The antibody Fv studied here covers a patch of a flavin reductase family protein from Arthrobacter where a short helix and its flanking loops lie beside several strands. All structures and outcomes come from computation, and none from experiment.

Target sequence: MSPHSALPAIDAQGLMEAFAGWGSAATVVTVNGADGMPCGVGASAAGPVSQDPPLIHVTLWRSPAARRVLGNSTFAVNVLSQVQAEGARRIARGSASGLVWRNDGGVPVLSGNTATIVCAPWNVYDGGDHVLLVGEVLKYNLGAARPLVLGYGLQSGTDEGGLQPMPVLWSWGRSGL

Starting design: VH: QVQLVQSGAEVKKPGSSVKVSCKASGGSLSNHFLSWVRQAPGQGLEWMGWIAPTSGSTNYAQKFQGRVIITADESSNTAYMELNSLKSEDTAVYYCAKRGYYQDSSGNYYYNDAFDIWGQGTMVTVSS VL: DIVLTQTPLSLPVSLGDQASISCRSSQSLLDYDGDNYLHWYLQKPGQSPKLLIYKASNRASGVPDRFSGSGSGTDFTLKISRVEAEDLGVYFCSQSYNVLKATFGAGTKLELK

A model of the two together, with the target as the first chain:
């Protein structure tokens, strides 16, 4: 921490600390790639936008993976459940291994979600190093399992008992699936 | 390789409507975006909107909101652009366009970054 | 919307001349992946636009090497090292920074003196 800084620039690391208590449901956006095979990317944020029309948003890092997702006209928003915690850890490392895919009317989705929301793109807005993708909800399904909530700050230091820390939302969507 | 073929030229009176078709061959429009772009004589290109043919969802440029209707018929692999309440300034060539895709050396597919697939254009003339 | 400003709007040349066309963007087109999402098209009379350069500097398939693109951020240039008759027409820049929405410059007409 430098009290001498005369620069107006915001310290990004320090800003992450301000968000340490914030949380959001772990969300993965999935599409058919141009080859028809499933691909996806974890979102830094997701949430409702409007009831009429029914709109949601996802916030994605500007990356090749996000551009693949944005290249498709239909996408799924997979709200992960607590039973998918290990899958979330693998996604954060850029691994699709162990993911269980389903097809929902031609759109790839993950098994075990708290909610699956199938969308058409409504609009895309500039969000700096992210894009803000707004989707119009075409259909949705609810699952029984409770949502997996991830934070923006350091996850618990409870490494006793052998559990790996959960990923943070700011970093987990850098690599695609 | 996908090709886009549009319907023929039209002459319309002010206040009427026009509907231009764009048929894709050599590949499906499903899971893709299709955009409409127009060009008045001697003028630049003007983006009008896109359609996601699978869902039917559309996004229109603000200038055309309320006058343009873009639709698609997946069974015929065809999209349509309808422009209502025509005025003389709507005289233009109307194009459909989309991004193609390529496969890298690892076998992954990527959408091209720019519109590299264009229809031949449809001249719409609005005159009294 | 991202506004693209082309200069000049008309560029008279003799065959064999070097030509240079500018496109300036109202905001940076340099994405966090390191690429500039600015593209160049040529539209010959009576034809649809044809992609020449994508992502600022990459020639599209079949485009002669006398065409080159350069620039980054907000300022971009298309150069033709030696103008041929088939190069005459209108040149447009376009951007895809936010992916689903494109905007275009007003065009530069390359024409004989």
């Amino acid at each position: 921490m430098s009290p001498h800084s005369a620069l107006p620039a915001i310290d990004a690391q320090g800003l992450m600390e301000a968000f340490a208590g914030w949380g959001s449901a772990a969300t993965v956006v999935t599409v058919n790639g141009a080859d028809g095979m499933p691909c996806g990317v974890g979102a830094s944020a997701a949430g409702p936008v409007s009831q009429d029309p029914p709109l949601i948003h996802v916030t994605l890092w500007r990356s090749p993976a996000a551009r693949r997702v944005l290249g498709n006209s239909t996408f799924a928003v997979n709200v992960l459940s607590q039973v998918q915690a290990e899958g979330a850890r693998r996604i954060a490392r850029g691994s699709a291994s162990g993911l269980v895919w389903r097809n929902d009317g031609g759109v790839p989705v993950l098994s075990g979600n708290t909610a699956t929301i199938v969308c058409a793109p409504w609009n895309v807005y500039d969000g700096g190093d992210h894009v803000l993708l707004v989707g119009e909800v075409l259909k949705y399904n609810l699952g029984a399992a409770r949502p997996l909530v991830l934070g923006y700050g350091l996850q618990s230091g409870t490494d006793e008992g052998g559990l790996q820390p959960m990923p943070v939302l700011w970093s987990w969507g850098r690599s695609g699936l | 390789q996908v090709q886009l073929v549009q319907s023929g030229a039209e002459v319309k009176k002010p206040g009427s409507s026009v509907k231009v078709s764009c048929k894709a061959s050599g590949g499906s429009l499903s899971n893709h975006f299709l955009s409409w772009v127009r060009q008045a004589p001697g003028q630049g290109l003007e983006w009008m909107g896109w359609i996601a043919p699978t869902s039917g969802s559309t996004n229109y440029a603000q200038k055309f909101q309320g006058r343009v209707i873009i639709t698609a018929d997946e069974s015929s692999n065809t999209a349509y652009m309808e422009l209502n309440s025509l005025k003389s300034e709507d005289t233009a060539v109307y194009y459909c366009a989309k991004r193609g895709y390529y496969q890298d050396s690892s076998g992954n597919y990527y959408y091209n970054d720019a519109f590299d697939i264009w229809g031949q254009g449809t001249m719409v003339t609005v005159s009294s | 919307d991202i506004v693209l400003t082309q200069t000049p709007l008309s560029l008279p040349v003799s065959l064999g001349d070097q030509a240079s066309i500018s496109c300036r963007s109202s905001q940076s087109l340099l994405d966090y992946d390191g690429d500039n999402y600015l593209h160049w098209y040529l539209q010959k009379p009576g034809q649809s636009p044809k992609l020449l350069i994508y992502k600022a500097s990459n020639r599209a398939s079949g485009v002669p090497d006398r065409f080159s693109g350069s620039g980054s951020g907000t300022d971009f240039t298309l150069k033709i090292s030696r103008v041929e008759a088939e190069d005459l027409g209108v040149y447009f820049c376009s951007q895809s920074y936010n992916v689903l929405k494109a905007t275009f410059g007003a065009g530069t007409k390359l024409e004989l003196k």

Numbering runs sequentially along each chain. Binder residues are marked VH or VL, and each mutant is built on and compared with the incumbent, the best design so far.

## Mutant 1

What does VH Ala52Ser + VH Tyr111Asn + VL Ser96Thr do? VH Ala52 rests on target Ser73, VH Tyr111 lies against target Ala34 and Gly71, and the VL Ser96 backbone hydrogen-bonds to target Arg67.

The mutant is predicted to bind worse and is dropped. It has no reliable modelled position. Losing the tyrosine ring may matter, but the changes cannot be separated.

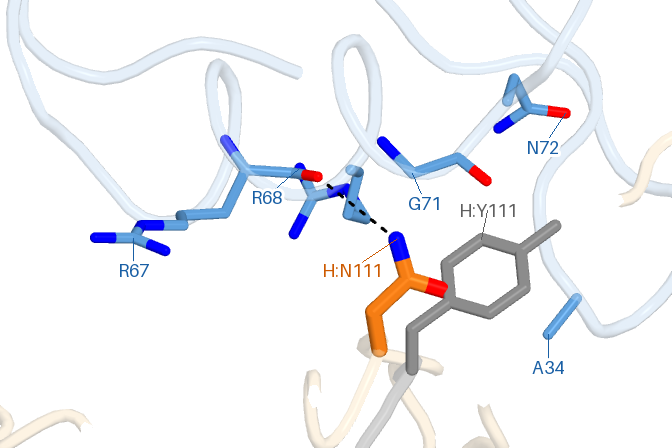
VH Tyr111Asn near target Ala34 and Gly71, with the old side chain gray, the new one orange and target residues blue. Here and below, any dashes link polar atoms that lie close in one sampled model; some don't hold up in repeat predictions, and the text doesn't count them.

## Mutant 2

How does VH Tyr109Lys + VL Val99Phe fare? VH Tyr109 touches target Ala34 and Asp35, and VL Val99 touches target Arg67 and Leu70.

Predicted affinity increases greatly, making this the incumbent. The lysine keeps the tyrosine's partners, and the phenylalanine sits on Leu70. VH Asn31, Ser57 and Asp113 gain polar links to the target. A positive charge near Asp35 and a larger hydrophobic group on Leu70 could each help.

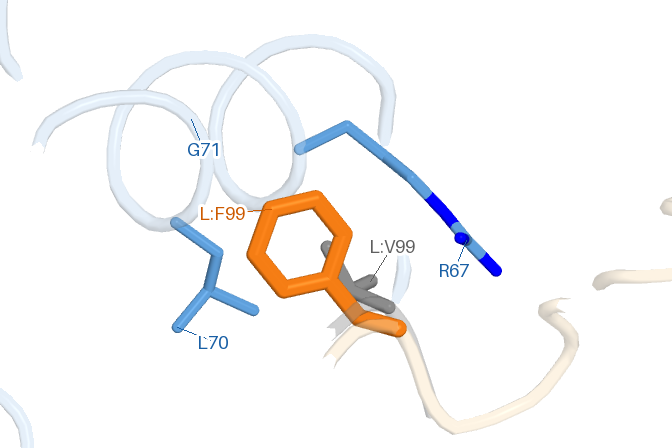
VL Val99Phe beside target Arg67, Leu70 and Gly71.

## Mutant 3

What follows from VH Phe33Trp + VH Tyr111Glu + VL Tyr37Trp? VH Phe33 covers target Asn72, Ser73 and Pro121; VH Tyr111 covers target Gly33, Ala34 and Gly71; VL Tyr37 leans on target Arg67.

Computed binding goes down sharply, so the incumbent stays. No dependable arrangement emerges. The tryptophans may crowd their sites, or glutamate may be poorly suited to covering small, uncharged residues.

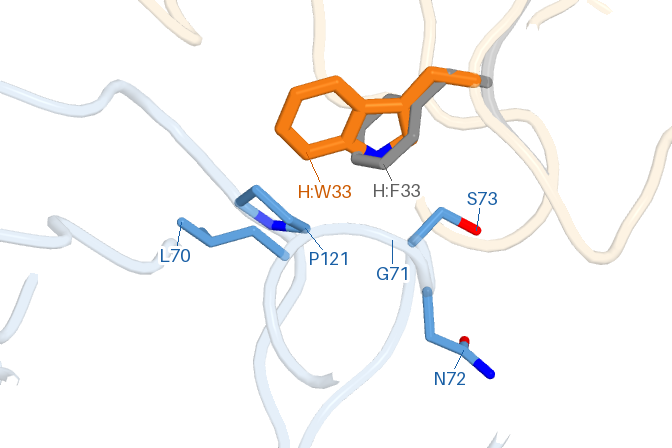
VH Phe33Trp near target Asn72, Ser73 and Pro121, with the mutant laid onto the earlier design's pose.

## Mutant 4

What is the effect of VH Ser57His? This CDR-H2 serine hydrogen-bonds to target Glu136.

The calculation disfavors the change, and it is set aside. Histidine lies against target Trp122 and bonds to its backbone, but VH Asn59 loses its own bond to that backbone and VH Trp50 leaves target Pro121. The new contact seems to come at its neighbors' expense.

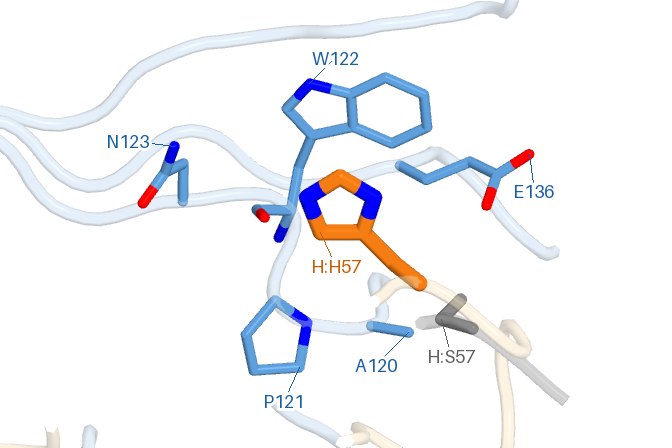
VH Ser57His near target Pro121, Trp122 and Glu136.

## Mutant 5

And VH Ser57His + VH Thr58Ala + VH Arg99Lys? VH Ser57 bonds to target Glu136, VH Thr58 has no lasting target contact, and VH Arg99 grazes target Leu70.

This combination is predicted to bind better and becomes the incumbent. Histidine again engages target Trp122, now without those losses at VH Trp50 and Asn59. VH Tyr111 gains hydrogen bonds to target Asn72 and the backbone of Asn32 and Gly33. Neither VH Ala58 nor Lys99 steadily touches the target, so one or both probably help indirectly.

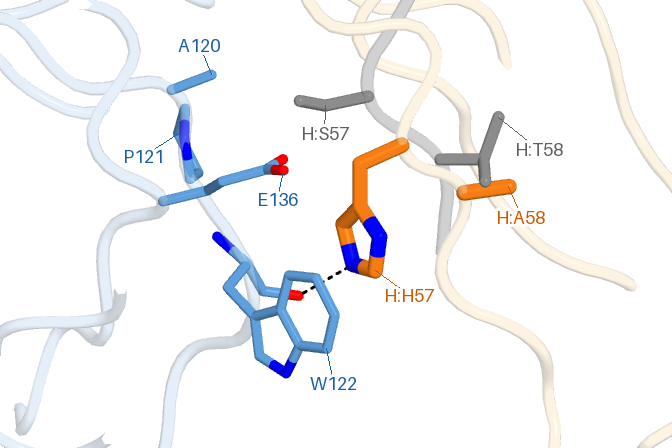
VH Ser57His + VH Thr58Ala near target Trp122 and Glu136.

## Mutant 6

Does VH His32Ser matter? This CDR-H1 histidine bonds through its backbone to target Ser73.

Predicted affinity is essentially unchanged, and the incumbent remains. Serine only brushes target Gly71 and Ser73. VH Asn31 loses some bonding to Ser73 and Thr74, while VH Ser30 and Thr54 pick up bonds to Ser73, which may compensate.

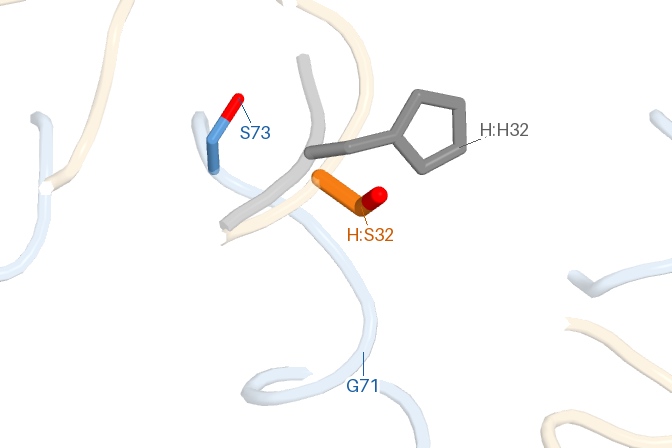
VH His32Ser beside target Gly71 and Ser73.

## Mutant 7

What happens with VL Asp31Trp? This CDR-L1 aspartate forms salt bridges with target Arg62 and Arg67.

The change is predicted to weaken binding severely and is discarded. The Fv cannot be placed with confidence. A bulky neutral ring probably removes the charge pairing and may also crowd the arginines.

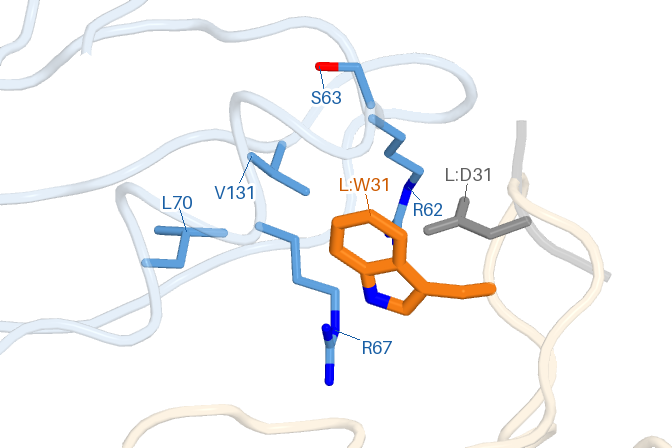
VL Asp31Trp near target Arg62 and Arg67.

## Mutant 8

What does the reversion VL Phe99Val do? In the incumbent, this CDR-L3 ring nestles among target Ala66, Arg67, Leu70 and Val131.

Computed binding goes down, so phenylalanine stays. Valine reaches only Leu70, and VL Asn98 loses its bond to target Arg62. This single change suggests that the larger side chain fills the mostly hydrophobic site more fully.

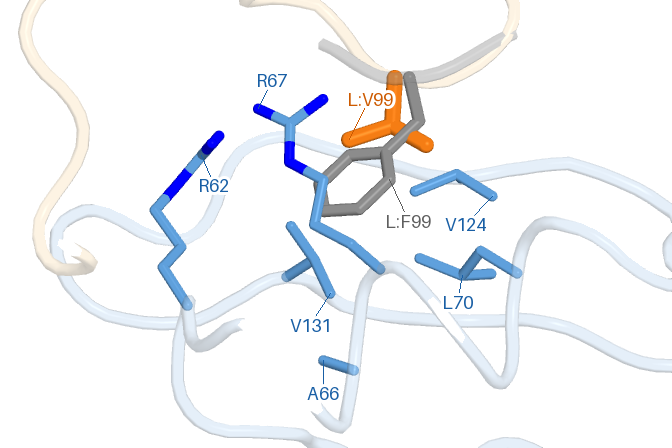
VL Phe99Val among target Ala66, Arg67, Leu70 and Val131.

## Mutant 9

How does VH Thr54Lys + VH Ser55Ala + VH Tyr111Lys compare? VH Thr54 skims target Ser73, Thr74 and Leu138, and VH Ser55 skims target Ala120, Glu136 and Leu138. VH Tyr111 covers target Gly33, Ala34, Arg68 and Gly71 and bonds to Asn32, Gly33 and Asn72.

The mutant is strongly disfavored by the calculation and goes no further. VH Lys54 touches target Thr74, while Ala55 remains peripheral. VH Lys111 bonds to target Gly71 and Asn72 but gives up the tyrosine's other partners. That loss is a plausible cause, though it is not tested alone.

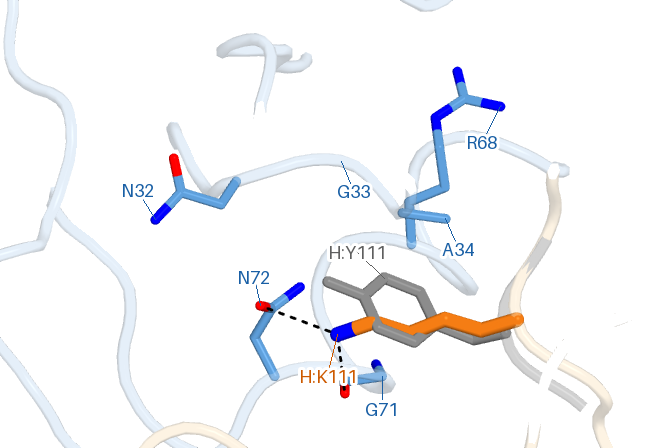
VH Tyr111Lys near target Gly33, Ala34, Gly71 and Asn72.

## Mutant 10

What comes of VH Lys109Tyr + VL Tyr32Phe + VL Phe99Val? VH Lys109 touches target Ala34, VL Tyr32 lies on target Arg62, Gly128 and Asp129, and VL Phe99 occupies the site around target Leu70.

Predicted affinity decreases steeply, and the incumbent holds. The modelled complex is too uncertain to read. Valine alone costs less in mutant 8, so losing the lysine, the VL Tyr32 hydroxyl or both probably adds to the damage.

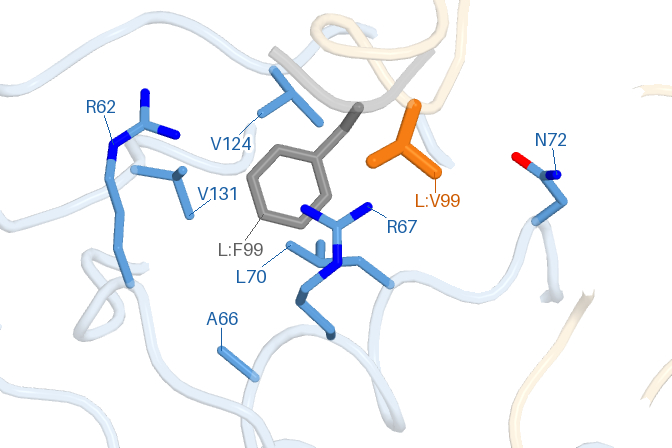
VL Phe99Val near target Arg67, Leu70 and Val131.

## Mutant 11

What about VH Asn31Glu? This asparagine bonds to target Ser73 through its backbone and also to target Thr74.

The mutant is predicted to bind worse, so asparagine is retained. Glutamate makes only glancing contact with target Gly71, Asn72 and Ser73, although nearby VH residues form new bonds. Its longer, charged side chain may fit poorly against this neutral loop.

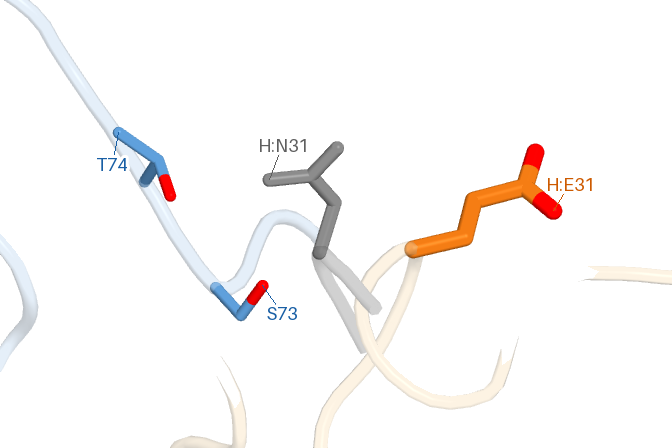
VH Asn31Glu beside target Ser73 and Thr74.

## Mutant 12

Where does VL Tyr32Asp + VL Tyr97Leu + VL Leu100Ile lead? Both tyrosines lie against target Arg62, with VL Tyr32 also reaching Gly128 and Asp129 and the VL Tyr97 backbone bonding to Arg62 and Arg67. VL Leu100 lightly touches target Leu70 and Val124.

Computed binding goes far down, and none of the changes is kept. No trustworthy binding mode appears. Stripping the rings from around Arg62 and placing an acid near Asp129 are both possible causes.

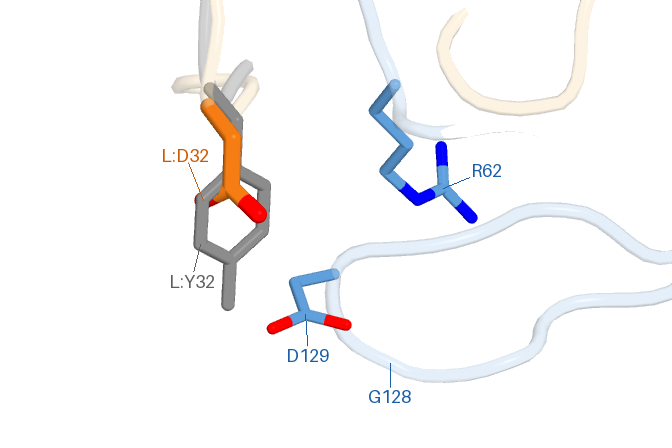
VL Tyr32Asp near target Arg62, Gly128 and Asp129.

## Mutant 13

What does VL Ser96Thr do by itself? The backbone of this CDR-L3 serine bonds to target Arg67.

The change is predicted to strengthen binding and joins the incumbent. Threonine keeps that bond, while VH Asp113 loses its salt bridge to Arg67, so the contacts do not explain the gain. The branched side chain might steady the loop. In mutant 1, the accompanying changes may have masked this benefit.

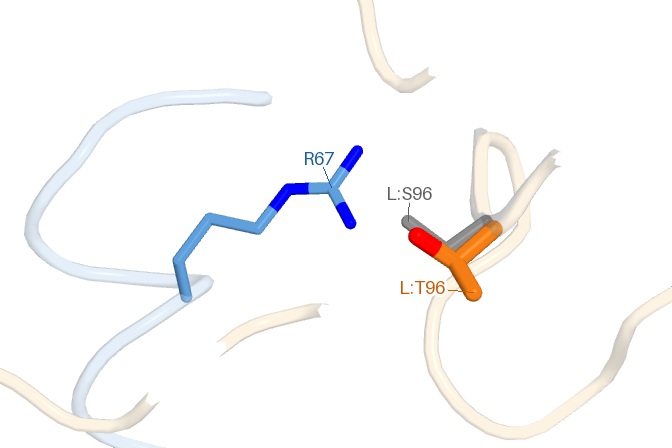
VL Ser96Thr beside target Arg67.

## Mutant 14

How does VL Asp31Ala fare? The aspartate still pairs with target Arg62 and Arg67.

This mutant is predicted to bind far worse, and aspartate stays. Alanine scarcely reaches Arg62, the salt bridges vanish, and VH Tyr111 loses its hydrogen bonds too. Since both a small and a large neutral replacement are heavily disfavored, the negative charge is probably what counts.

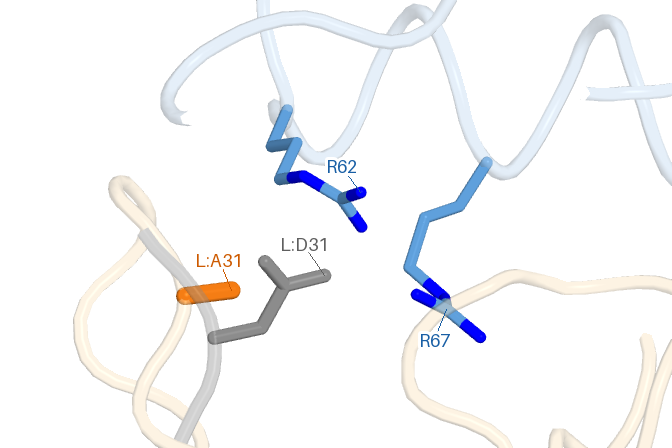
VL Asp31Ala near target Arg62 and Arg67.

## Mutant 15

What follows from the reversion VH His57Ser? The histidine rests on target Trp122 and bonds to its backbone.

Predicted affinity decreases, so histidine remains. Serine returns to target Glu136 and gives up Trp122. Taken with mutant 4, this suggests that histidine's advantage depends on context, probably on VH Ala58, VH Lys99 or both.

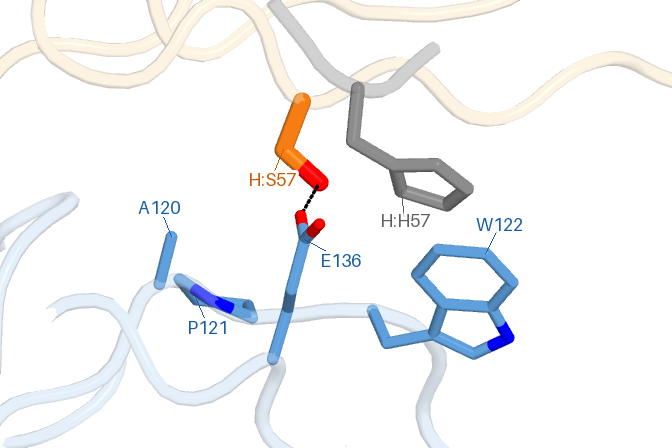
VH His57Ser near target Trp122 and Glu136.

## Mutant 16

What is the effect of VH Asn31Thr? The asparagine bonds to target Ser73 and Thr74.

The calculation disfavors threonine, and the incumbent is unchanged. The backbone links to Ser73 survive, but this position no longer bonds to Thr74, and VH Thr54 does so instead. Asparagine's amide may suit this loop better than either a shorter hydroxyl-bearing side chain or glutamate's longer acid.

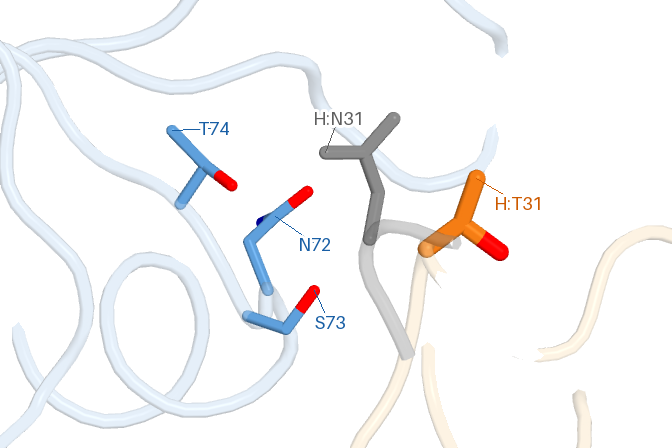
VH Asn31Thr beside target Asn72, Ser73 and Thr74.

## What the predictions favor

The best design overall is mutant 13, confidently modelled and predicted to bind far better than the start. It carries VH Ser57His + VH Thr58Ala + VH Arg99Lys + VH Tyr109Lys + VL Ser96Thr + VL Val99Phe.

Final design: VH: QVQLVQSGAEVKKPGSSVKVSCKASGGSLSNHFLSWVRQAPGQGLEWMGWIAPTSGHANYAQKFQGRVIITADESSNTAYMELNSLKSEDTAVYYCAKKGYYQDSSGNKYYNDAFDIWGQGTMVTVSS VL: DIVLTQTPLSLPVSLGDQASISCRSSQSLLDYDGDNYLHWYLQKPGQSPKLLIYKASNRASGVPDRFSGSGSGTDFTLKISRVEAEDLGVYFCSQTYNFLKATFGAGTKLELK

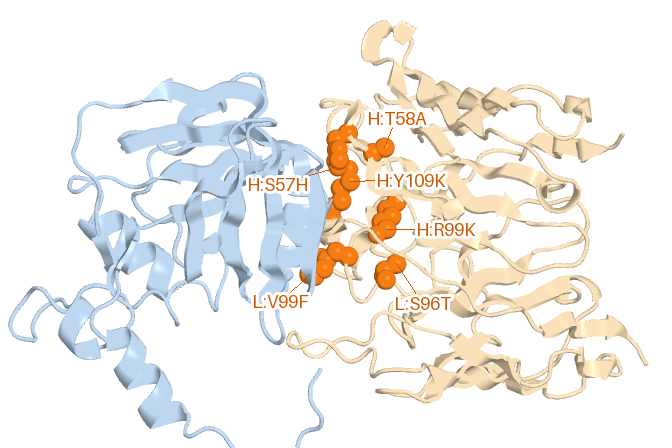
The whole final complex, with the target pale blue, the binder pale orange and side chains that differ from the start as orange spheres.

At target Arg62 and Arg67, the predictions favor an acid at VL 31, with threonine at VL 96 and the surrounding VL Tyr32, Tyr37 and Tyr97 retained. The site around target Leu70 and Val131 prefers a large hydrophobic ring at VL 99.

Target Ser73 and Thr74 suit a neutral amide at VH 31, while VH 32 tolerates serine. Target Trp122 favors histidine at VH 57 in designs that also carry VH Ala58 and Lys99. Tyrosine at VH 111, offering both a ring and a hydroxyl, and lysine at VH 109, near target Asp35, also appear suitable, though neither is tested alone.

The calculations argue against neutralizing VL Asp31, shrinking VL Phe99, putting glutamate or threonine at VH 31, and replacing several interface aromatics at once.